# Changing a nanobody against a Lysobacter transcriptional regulator

Target, a DNA-binding transcriptional regulator from Lysobacter (possibly one domain): MKRRHTDDEVEDSIAQLARAMLGLRTTQAMQAFLVDLCTPAELEAMTDRWRVVPLVAEGVPYREIHDRTLVSVTTIGRVARTFERGAGGYAAALAGSQPVASRESAA

Starting nanobody binder, numbered sequentially: EVQLVESGGGLVQTGDSLRLSCAASGSSGIIQAMAWFRQAPGKQRELVARVGIFGLTTYADFAKVRFTISRDTAKQTVYLQMSSLRPEDTAVYYCAVALSGTAYWGQGTQVTVSS

Folding the sequences together gives this model.
Amino acid sequence: MKRRHTDDEVEDSIAQLARAMLGLRTTQAMQAFLVDLCTPAELEAMTDRWRVVPLVAEGVPYREIHDRTLVSVTTIGRVARTFERGAGGYAAALAGSQPVASRESAA
Amino acid sequence: EVQLVESGGGLVQTGDSLRLSCAASGSSGIIQAMAWFRQAPGKQRELVARVGIFGLTTYADFAKVRFTISRDTAKQTVYLQMSSLRPEDTAVYYCAVALSGTAYWGQGTQVTVSS
């Protein structure tokens, strides 16, 4: 299925959601939004992926990540591939979640 | 500092049911996931079932029909209800909890299913 013409529609839909998120001022407001927006299964998957991201970025072996997080090796592999070949969102989020001094040195 | 106390194992016959329990105590953080693993002699430890902080359950293929994982958040306890037990389910069953960037493991409880 050719989807080139609908890529702009997908990006617009993502941008609309992202703008709503950026309007939230606190962690508490963002948590409430995610709870309203997502099913428990979606929250589980997203929070599992996020817990894995820093470990992937540090180069921790997948088996050790699994042993430390109890997240499936399949999910860990997916996060690693996305970290390497994705849109760069994981790397940007890691940089934003660190202290300012560490952010400047983390490139 | 996290202590895991497993109970409920034992010797049963093919077709019987067992309920395993694992209580976590001494935790000072949020438990992100609780799981049961098993290890038969000479085999690698394998996942049986996992339940996450949001209630999502994940089962190994052999467990999907016959086993049910559940948790009691107030007691910080995870359960594994095992039904229609078979000799190949014989193993040491381990409780695990993910907390503060690592997992803590119980000592294991033996389940033996005789034919």
């Amino acid at each position: 299925m050719k989807r080139r013409h609908t890529d702009d529609e997908v990006e617009d839909s993502i941008a609309q959601l992202a703008r709503a998120m950026l309007g939230l001022r606190t962690t508490q407001a963002m948590q409430a939004f995610l709870v309203d927006l997502c099913t428990p299964a979606e929250l589980e998957a997203m929070t599992d992926r996020w817990r894995v991201v820093p470990l992937v970025a540090e180069g921790v072996p997948y088996r050790e990540i699994h042993d430390r997080t109890l997240v499936s090796v399949t999910t860990i592999g997916r996060v690693a591939r996305t970290f390497e070949r994705g849109a760069g969102g994981y790397a940007a989020a890691l940089a934003g979640s660190q202290p300012v001094a560490s952010r400047e040195s983390a490139a | 500092e996290v202590q895991l106390v497993e109970s409920g194992g034992g010797l049963v016959q093919t077709g019987d049911s067992l309920r395993l329990s694992c209580a976590a105590s001494g935790s000072s953080g949020i438990i992100q996931a609780m799981a049961w693993f098993r290890q038969a002699p000479g085999k690698q430890r394998e996942l049986v079932a996992r339940v996450g902080i949001f209630g999502l359950t994940t089962y190994a293929d052999f467990a999907k029909v016959r086993f049910t994982i559940s948790r009691d958040t107030a007691k910080q306890t995870v359960y594994l209800q095992m039904s229609s037990l078979r000799p190949e389910d014989t193993a040491v069953y381990y409780c695990a909890v993910a907390l503060s960037g690592t997992a803590y493991w119980g000592q294991g409880t033996q389940v033996t299913v005789s034919s």

All structures and outcomes here are computed predictions, plausible but untested by experiment.

## Trial 1

Problem: Is predicted binding lower or higher with histidine in place of Gly52 and aspartate in place of Phe54, both in the binder's CDR2?

Solution: Lower, and the variant cannot be placed reliably. Phe54 normally rests against the target's helical Pro40, Leu43, Glu44 and Thr47, while Gly52 grazes Glu44. Aspartate may be repelled by that glutamate, or histidine may crowd it. The starting design remains the parent, the best so far.

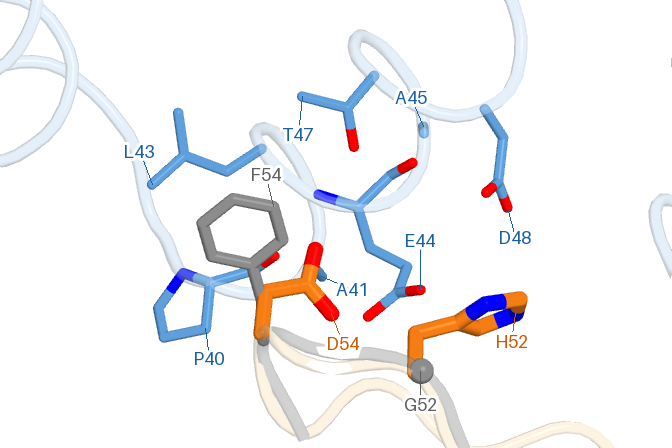
Asp54 and His52 on the parent's pose near target Pro40, Leu43 and Glu44, with old side chains gray, new ones orange and target residues blue. Here and below, any dashes link polar atoms that lie close in one sampled model; some don't hold up in repeat predictions, and the text doesn't count them.

## Trial 2

Problem: Do threonine in place of Ile53 (CDR2) and isoleucine in place of Gly101 (CDR3) weaken predicted binding?

Solution: No, it is predicted to be far stronger, and this becomes the parent. Ile101 keeps glycine's backbone hydrogen bond to target Arg68 and adds packing against target Leu55 and Thr69. The binder's Ser100 and Thr102 gain backbone bonds to target Arg51 and Arg68 respectively, and its Ala33 meets Leu70, though Phe54 leaves Thr47. Position 53 still only grazes target Glu44, so the new hydrophobic contact is the likelier, though unproven, cause.

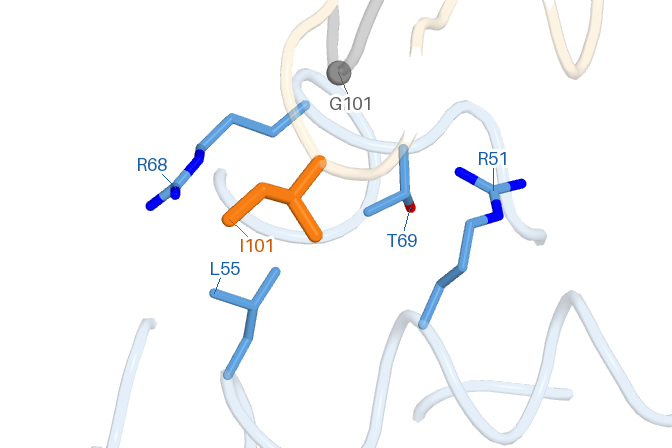
Isoleucine in place of Gly101, beside target Arg51, Leu55, Arg68 and Thr69.

## Trial 3

Problem: Evaluate valine in place of Ile30 (CDR1) with serine in place of Arg50 (CDR2): better, worse or equivalent?

Solution: A far worse binder is predicted, with no dependable pose. Ile30 has no lasting contact, but Arg50 forms salt bridges with target Glu44 and Asp48 and hydrogen-bonds to the target's Leu70 backbone. Short, uncharged serine probably cannot substitute.

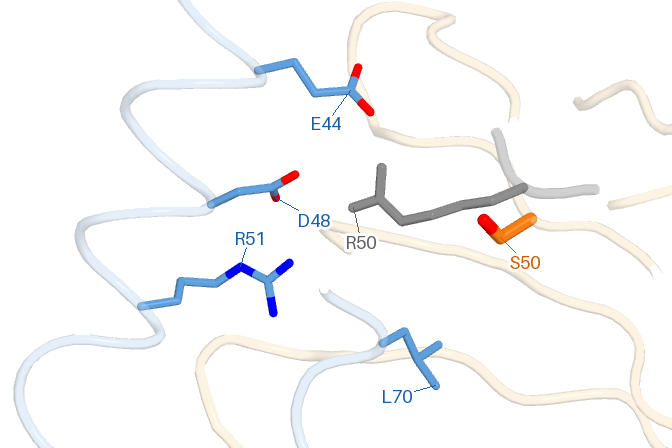
Serine in place of Arg50, near target Glu44, Asp48, Arg51 and Leu70.

## Trial 4

Problem: Is glycine in place of Ala103, in CDR3, expected to enhance or reduce affinity?

Solution: It is expected to enhance it, and Gly103 joins the parent. The backbone-to-backbone hydrogen bond with target Arg68 survives, while alanine's packing against that residue goes. The contacts do not explain the gain; perhaps glycine lets the backbones pair more comfortably.

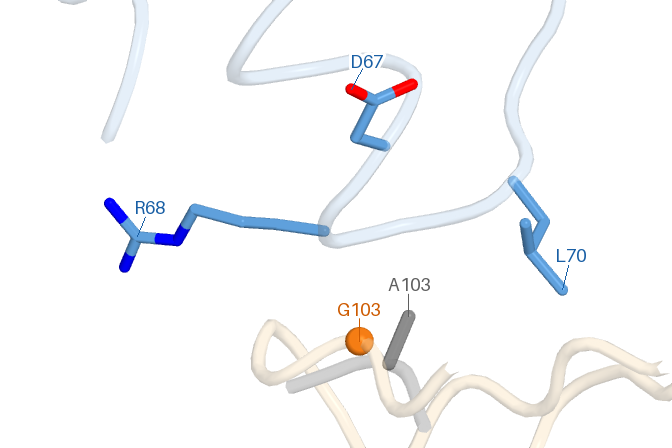
Glycine in place of Ala103, beside target Asp67, Arg68 and Leu70.

## Trial 5

Problem: What is the verdict on methionine in place of Ala35 (CDR1) with histidine in place of Arg50?

Solution: Unfavorable, with much weaker predicted binding and an uncertain pose. Histidine, shorter and mostly neutral, is unlikely to preserve Arg50's salt bridge to target Asp48. Methionine could also crowd target Leu70, which Ala35 just brushes.

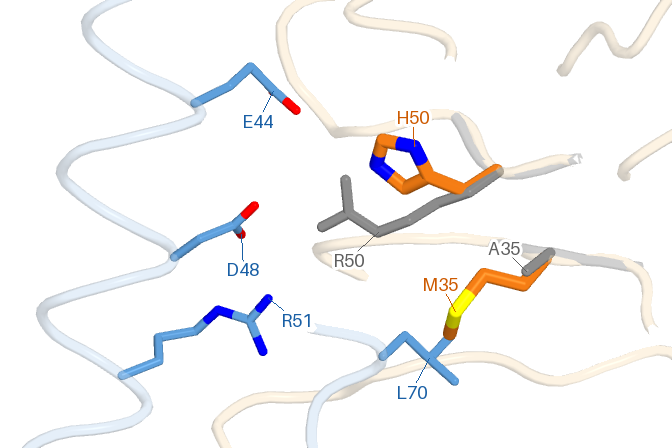
His50 and Met35 on the parent's pose, near target Asp48 and Leu70.

## Trial 6

Problem: How is predicted binding affected by asparagine in place of Gly52 and valine in place of Phe54?

Solution: Very negatively, and the model settles on no pose. Valine is probably too short to cover target Pro40, Leu43 and Glu44 as phenylalanine does. Asparagine also adds bulk near Glu44, so the blame cannot be divided.

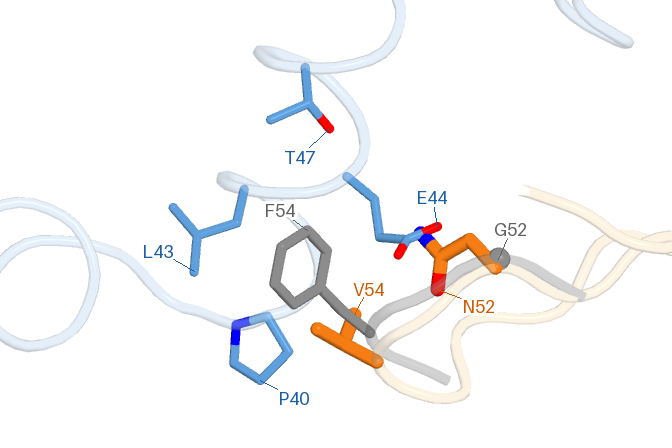
Val54 and Asn52 on the parent's pose, near target Pro40, Leu43 and Glu44.

## Trial 7

Problem: Is predicted binding lower or higher with leucine in place of Phe54 and glutamate in place of Ala98 (CDR3)?

Solution: Far lower, without a trustworthy pose. Ala98 fits against target Thr69 and Leu70, where a larger, charged group may be hard to bury. Leucine simultaneously removes the ring lying on target Pro40, Leu43 and Glu44. Either could be responsible.

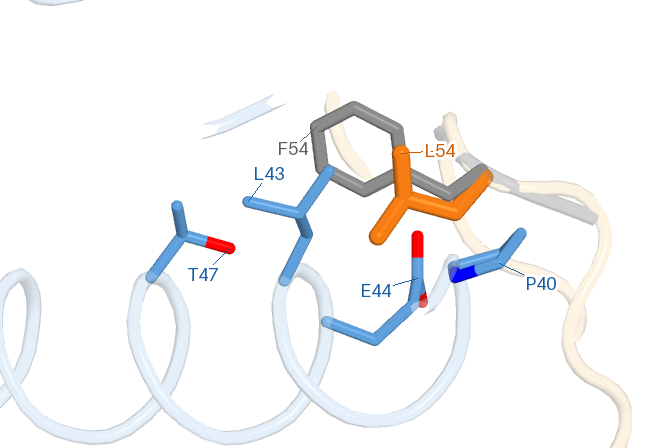
Leu54 on the parent's pose, facing target Pro40, Leu43 and Glu44.

## Trial 8

Problem: Do leucine in place of Phe54 and glutamate in place of Gly103 make a weaker binder?

Solution: Yes, far weaker by prediction, and its placement is uncertain. The Phe54 ring is missing again. Glutamate might seem a good partner for target Arg68, but Gly103 bonds to that residue's backbone, and a long side chain may disturb the pairing.

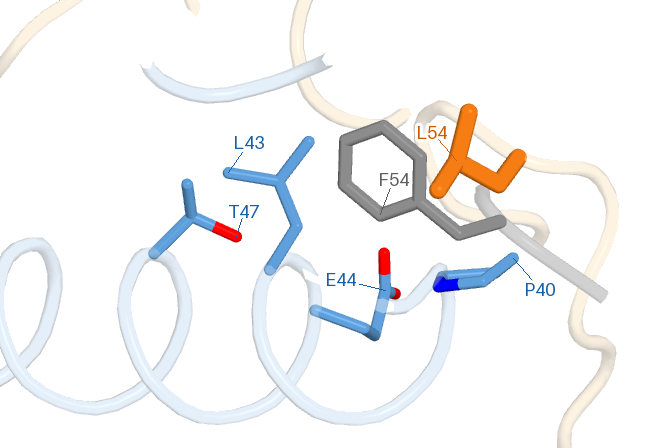
Leucine in place of Phe54, near target Pro40, Leu43, Glu44 and Thr47.

## Trial 9

Problem: Evaluate leucine in place of Gly55 (CDR2) with aspartate in place of Gly103: better, worse or equivalent?

Solution: Predicted to be far worse, with no convincing complex. The binder's Gly55 skims target Glu44, and leucine could strain the loop there. Aspartate may upset the backbone bond to target Arg68 by bringing negative charge near target Asp67.

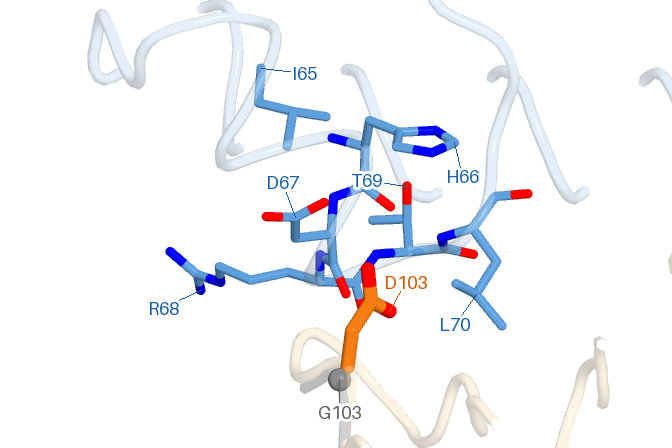
Asp103 on the parent's pose, beside target Asp67, Arg68 and Thr69.

## Trial 10

Problem: Are aspartates in place of both Thr102 and Gly103, in CDR3, expected to enhance or reduce affinity?

Solution: They are expected to reduce it greatly, and the pose is unresolved. Both original residues pair with the backbone of target Arg68. Adjacent acids may repel each other and the target's nearby Glu64 and Asp67.

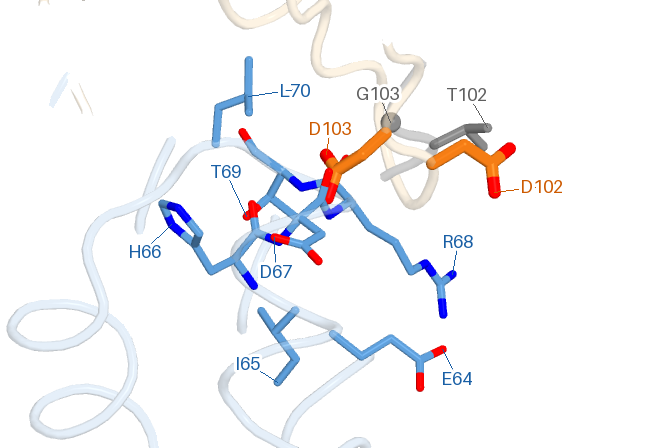
Asp102 and Asp103 on the parent's pose, near target Glu64, Asp67 and Arg68.

## Trial 11

Problem: What is the verdict on glycine in place of Ala35 with leucine in place of Ala96 (CDR3)?

Solution: Unfavorable, with far weaker modelled binding. Leu96 still meets target Leu70, Gly35 still brushes it, and Arg50 now leans against it. However, the binder's Ala98 loses Leu70, and its Ile101 loses target Arg51 and Thr69. The larger leucine plausibly pushes CDR3 away, though glycine could also loosen the fold.

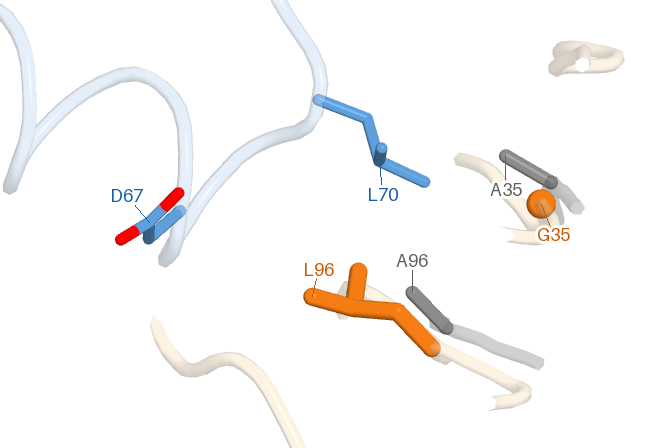
Leucine in place of Ala96 and glycine in place of Ala35, near target Asp67 and Leu70.

## Trial 12

Problem: How is predicted binding affected by leucine in place of Phe54 alone?

Solution: Very negatively. Leucine keeps target Leu43 but loses the packing against Pro40 and Glu44 and the backbone hydrogen bond to Glu44. Hydrophobicity alone is apparently insufficient, and reach and shape probably matter. This change could by itself account for trials 7 and 8.

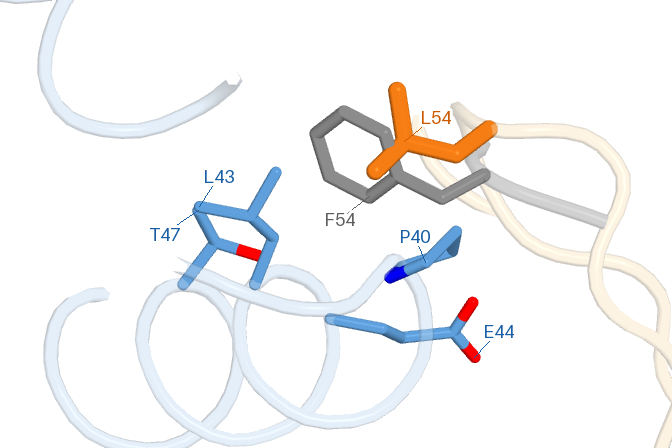
Leucine in place of Phe54, beside target Pro40, Leu43, Glu44 and Thr47.

## Trial 13

Problem: Is predicted binding lower or higher with arginine in place of Gln32 (CDR1) and isoleucine in place of Val97 (CDR3)?

Solution: Lower, even though Phe54 regains target Thr47. Arg32 lies against target Arg51 as glutamine does, but brings like charges together. Position 97 hardly reaches target Leu70 either way, making repulsion the likelier explanation.

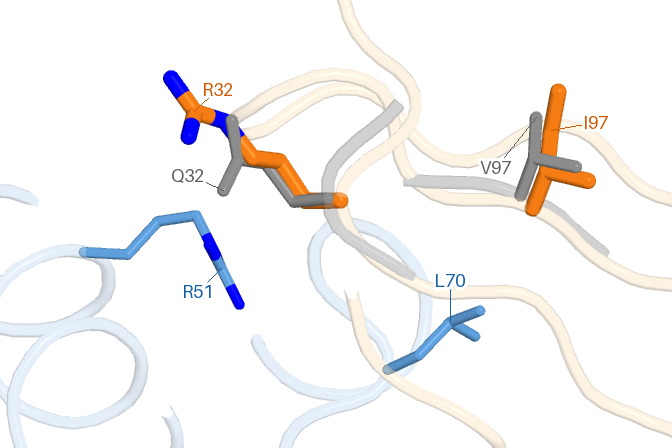
Arginine in place of Gln32 and isoleucine in place of Val97, near target Arg51 and Leu70.

## Trial 14

Problem: Do lysine in place of Arg50 and tyrosine in place of Phe54 make a weaker binder?

Solution: No, predicted binding is essentially unchanged, and the parent stays. Lysine keeps the bond to target Leu70's backbone and adds packing there. It loses the salt bridge to target Asp48 but also the like-charge approach to Arg51, effects that may offset. Tyrosine's ring still covers target Pro40, Leu43 and Glu44, without the backbone bond.

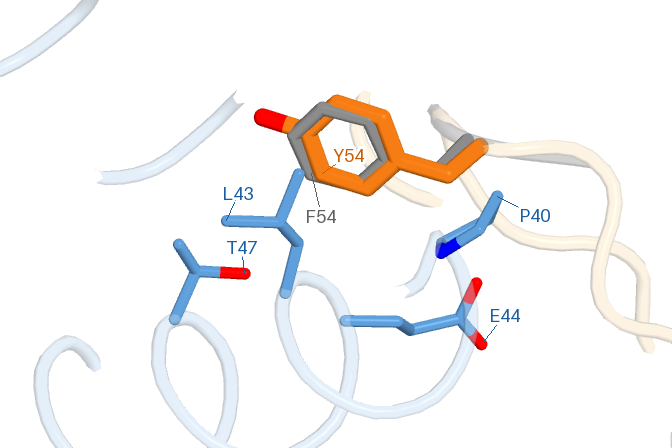
Tyrosine in place of Phe54, beside target Pro40, Leu43 and Glu44.

## Trial 15

Problem: Evaluate tryptophan in place of Gln32 with phenylalanine in place of Ala98: better, worse or equivalent?

Solution: A far worse binder is predicted, with no reliable placement. Gln32 already touches target Arg51, and Ala98 touches Thr69 and Leu70. Large rings probably overfill one or both spaces.

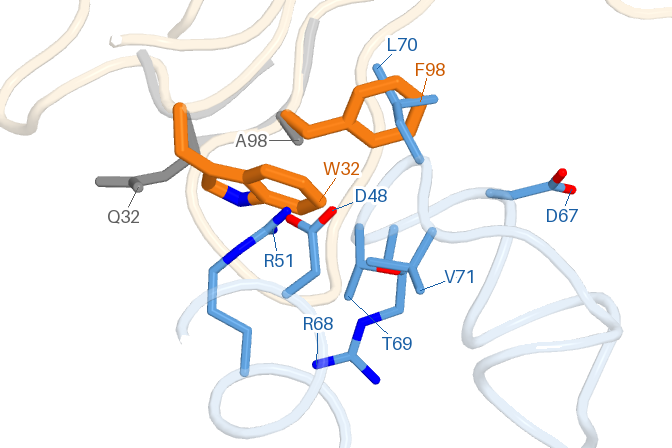
Trp32 and Phe98 on the parent's pose, near target Arg51, Thr69 and Leu70.

## Trial 16

Problem: Are serine in place of Thr53 and glutamine in place of Phe54 expected to enhance or reduce affinity?

Solution: Neither is expected, so the parent is retained. Glutamine preserves the packing against target Pro40, Leu43 and Glu44 and the backbone bond to Glu44, while Ser53 adds its own backbone bond to Glu44. A ring is therefore not essential, at least alongside serine. Glutamine's extended shape may reach where leucine cannot.

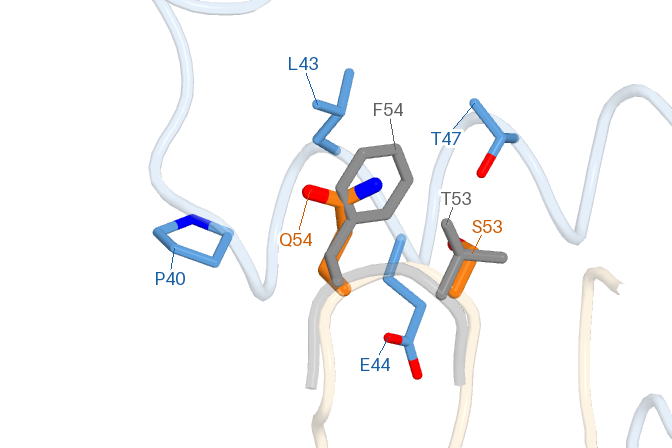
Glutamine in place of Phe54 and serine in place of Thr53, near target Pro40, Leu43 and Glu44.

## Trial 17

Problem: What is the verdict on lysine in place of Thr53 with isoleucine in place of Leu56, both in CDR2?

Solution: Favorable: predicted binding improves, and both enter the parent. Ile56 keeps leucine's contacts with target Ala41 and Glu44 and adds Pro40. Lys53 only grazes Glu44, though its charge may suit this acidic surface. The binder's Leu99 gains a backbone bond to target Arg51, while Ile101 stops touching Arg51 and Thr69. Neither change can be credited alone.

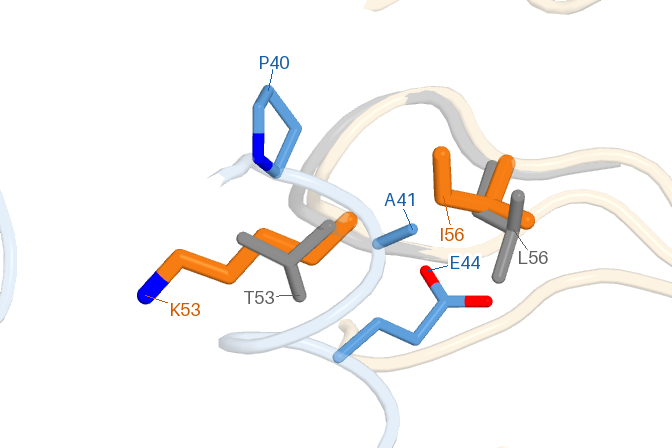
Isoleucine in place of Leu56 and lysine in place of Thr53, near target Pro40, Ala41 and Glu44.

## Trial 18

Problem: How is predicted binding affected by tryptophan in place of Arg50 and glycine in place of Ala98?

Solution: Very negatively, leaving the pose in doubt. Bulky, neutral tryptophan cannot reproduce arginine's salt bridges to target Glu44 and Asp48, and glycine removes the methyl group touching target Thr69 and Leu70. Both losses may contribute.

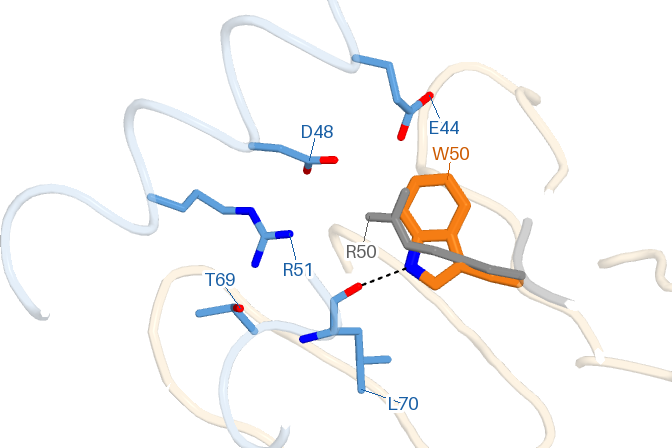
Tryptophan in place of Arg50, near target Glu44, Asp48, Arg51 and Leu70.

## Trial 19

Problem: Is predicted binding lower or higher with glutamate in place of Ala98 alone?

Solution: Far lower, with no credible pose. The snug contact with target Thr69 and Leu70 seems unable to accept a long, charged side chain, despite the target's arginines nearby.

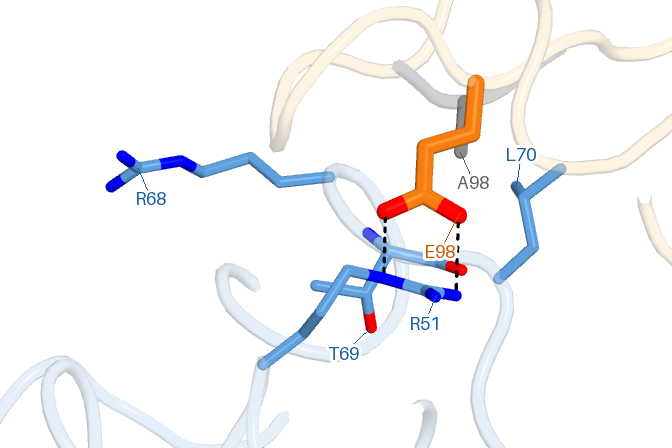
Glutamate in place of Ala98, near target Arg51, Arg68, Thr69 and Leu70.

## The resulting design

The best design comes from trial 17: EVQLVESGGGLVQTGDSLRLSCAASGSSGIIQAMAWFRQAPGKQRELVARVGKFGITTYADFAKVRFTISRDTAKQTVYLQMSSLRPEDTAVYYCAVALSITGYWGQGTQVTVSS

It differs from the start by Lys53, Ile56, Ile101 and Gly103. It is predicted to bind far better, with a confidently modelled interface.

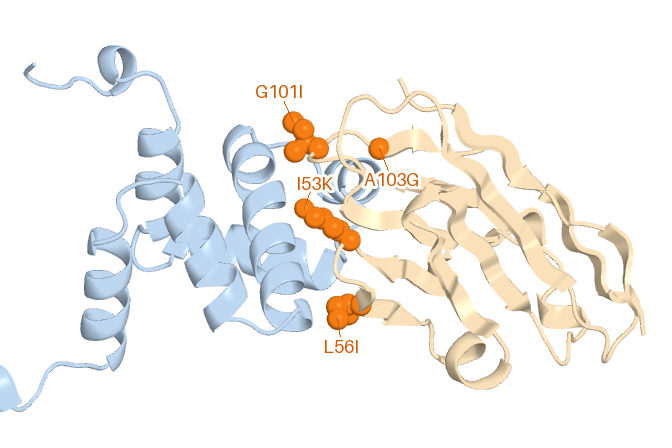
The final complex, with the target pale blue, the binder pale orange and side chains differing from the start as orange spheres.

## What this target wants

Along the target helix bearing Pro40, Leu43 and Glu44, the predictions favor a binder side chain at 54 that spans that surface. Phenylalanine does, as do tyrosine and glutamine in their paired trials. Leucine fares badly, as do variants containing valine or aspartate. Ile56 with Lys53 is favored alongside.

At binder position 50, they favor a long, positive side chain that reaches the backbone of target Leu70. Arginine also pairs with target Glu44 and Asp48, and lysine is tolerated alongside Tyr54. Variants with serine, histidine or tryptophan all fare much worse.

Around target Leu70, they favor keeping the binder's small Ala33, Ala35, Ala96 and Ala98, and especially avoiding glutamate at 98. The framework's Phe37 also meets Leu70, while Arg45 and Trp105 engage target Asp67, though none of these three is varied.

In CDR3, they favor hydrophobic Ile101 against target Leu55, with backbone bonds from residues 99 and 100 to target Arg51 and from 101 through 103 to Arg68. Glycine is preferred to alanine at 103. Acids at 102 or 103, and arginine or tryptophan at 32 beside target Arg51, appear best avoided, although that evidence comes only from paired changes.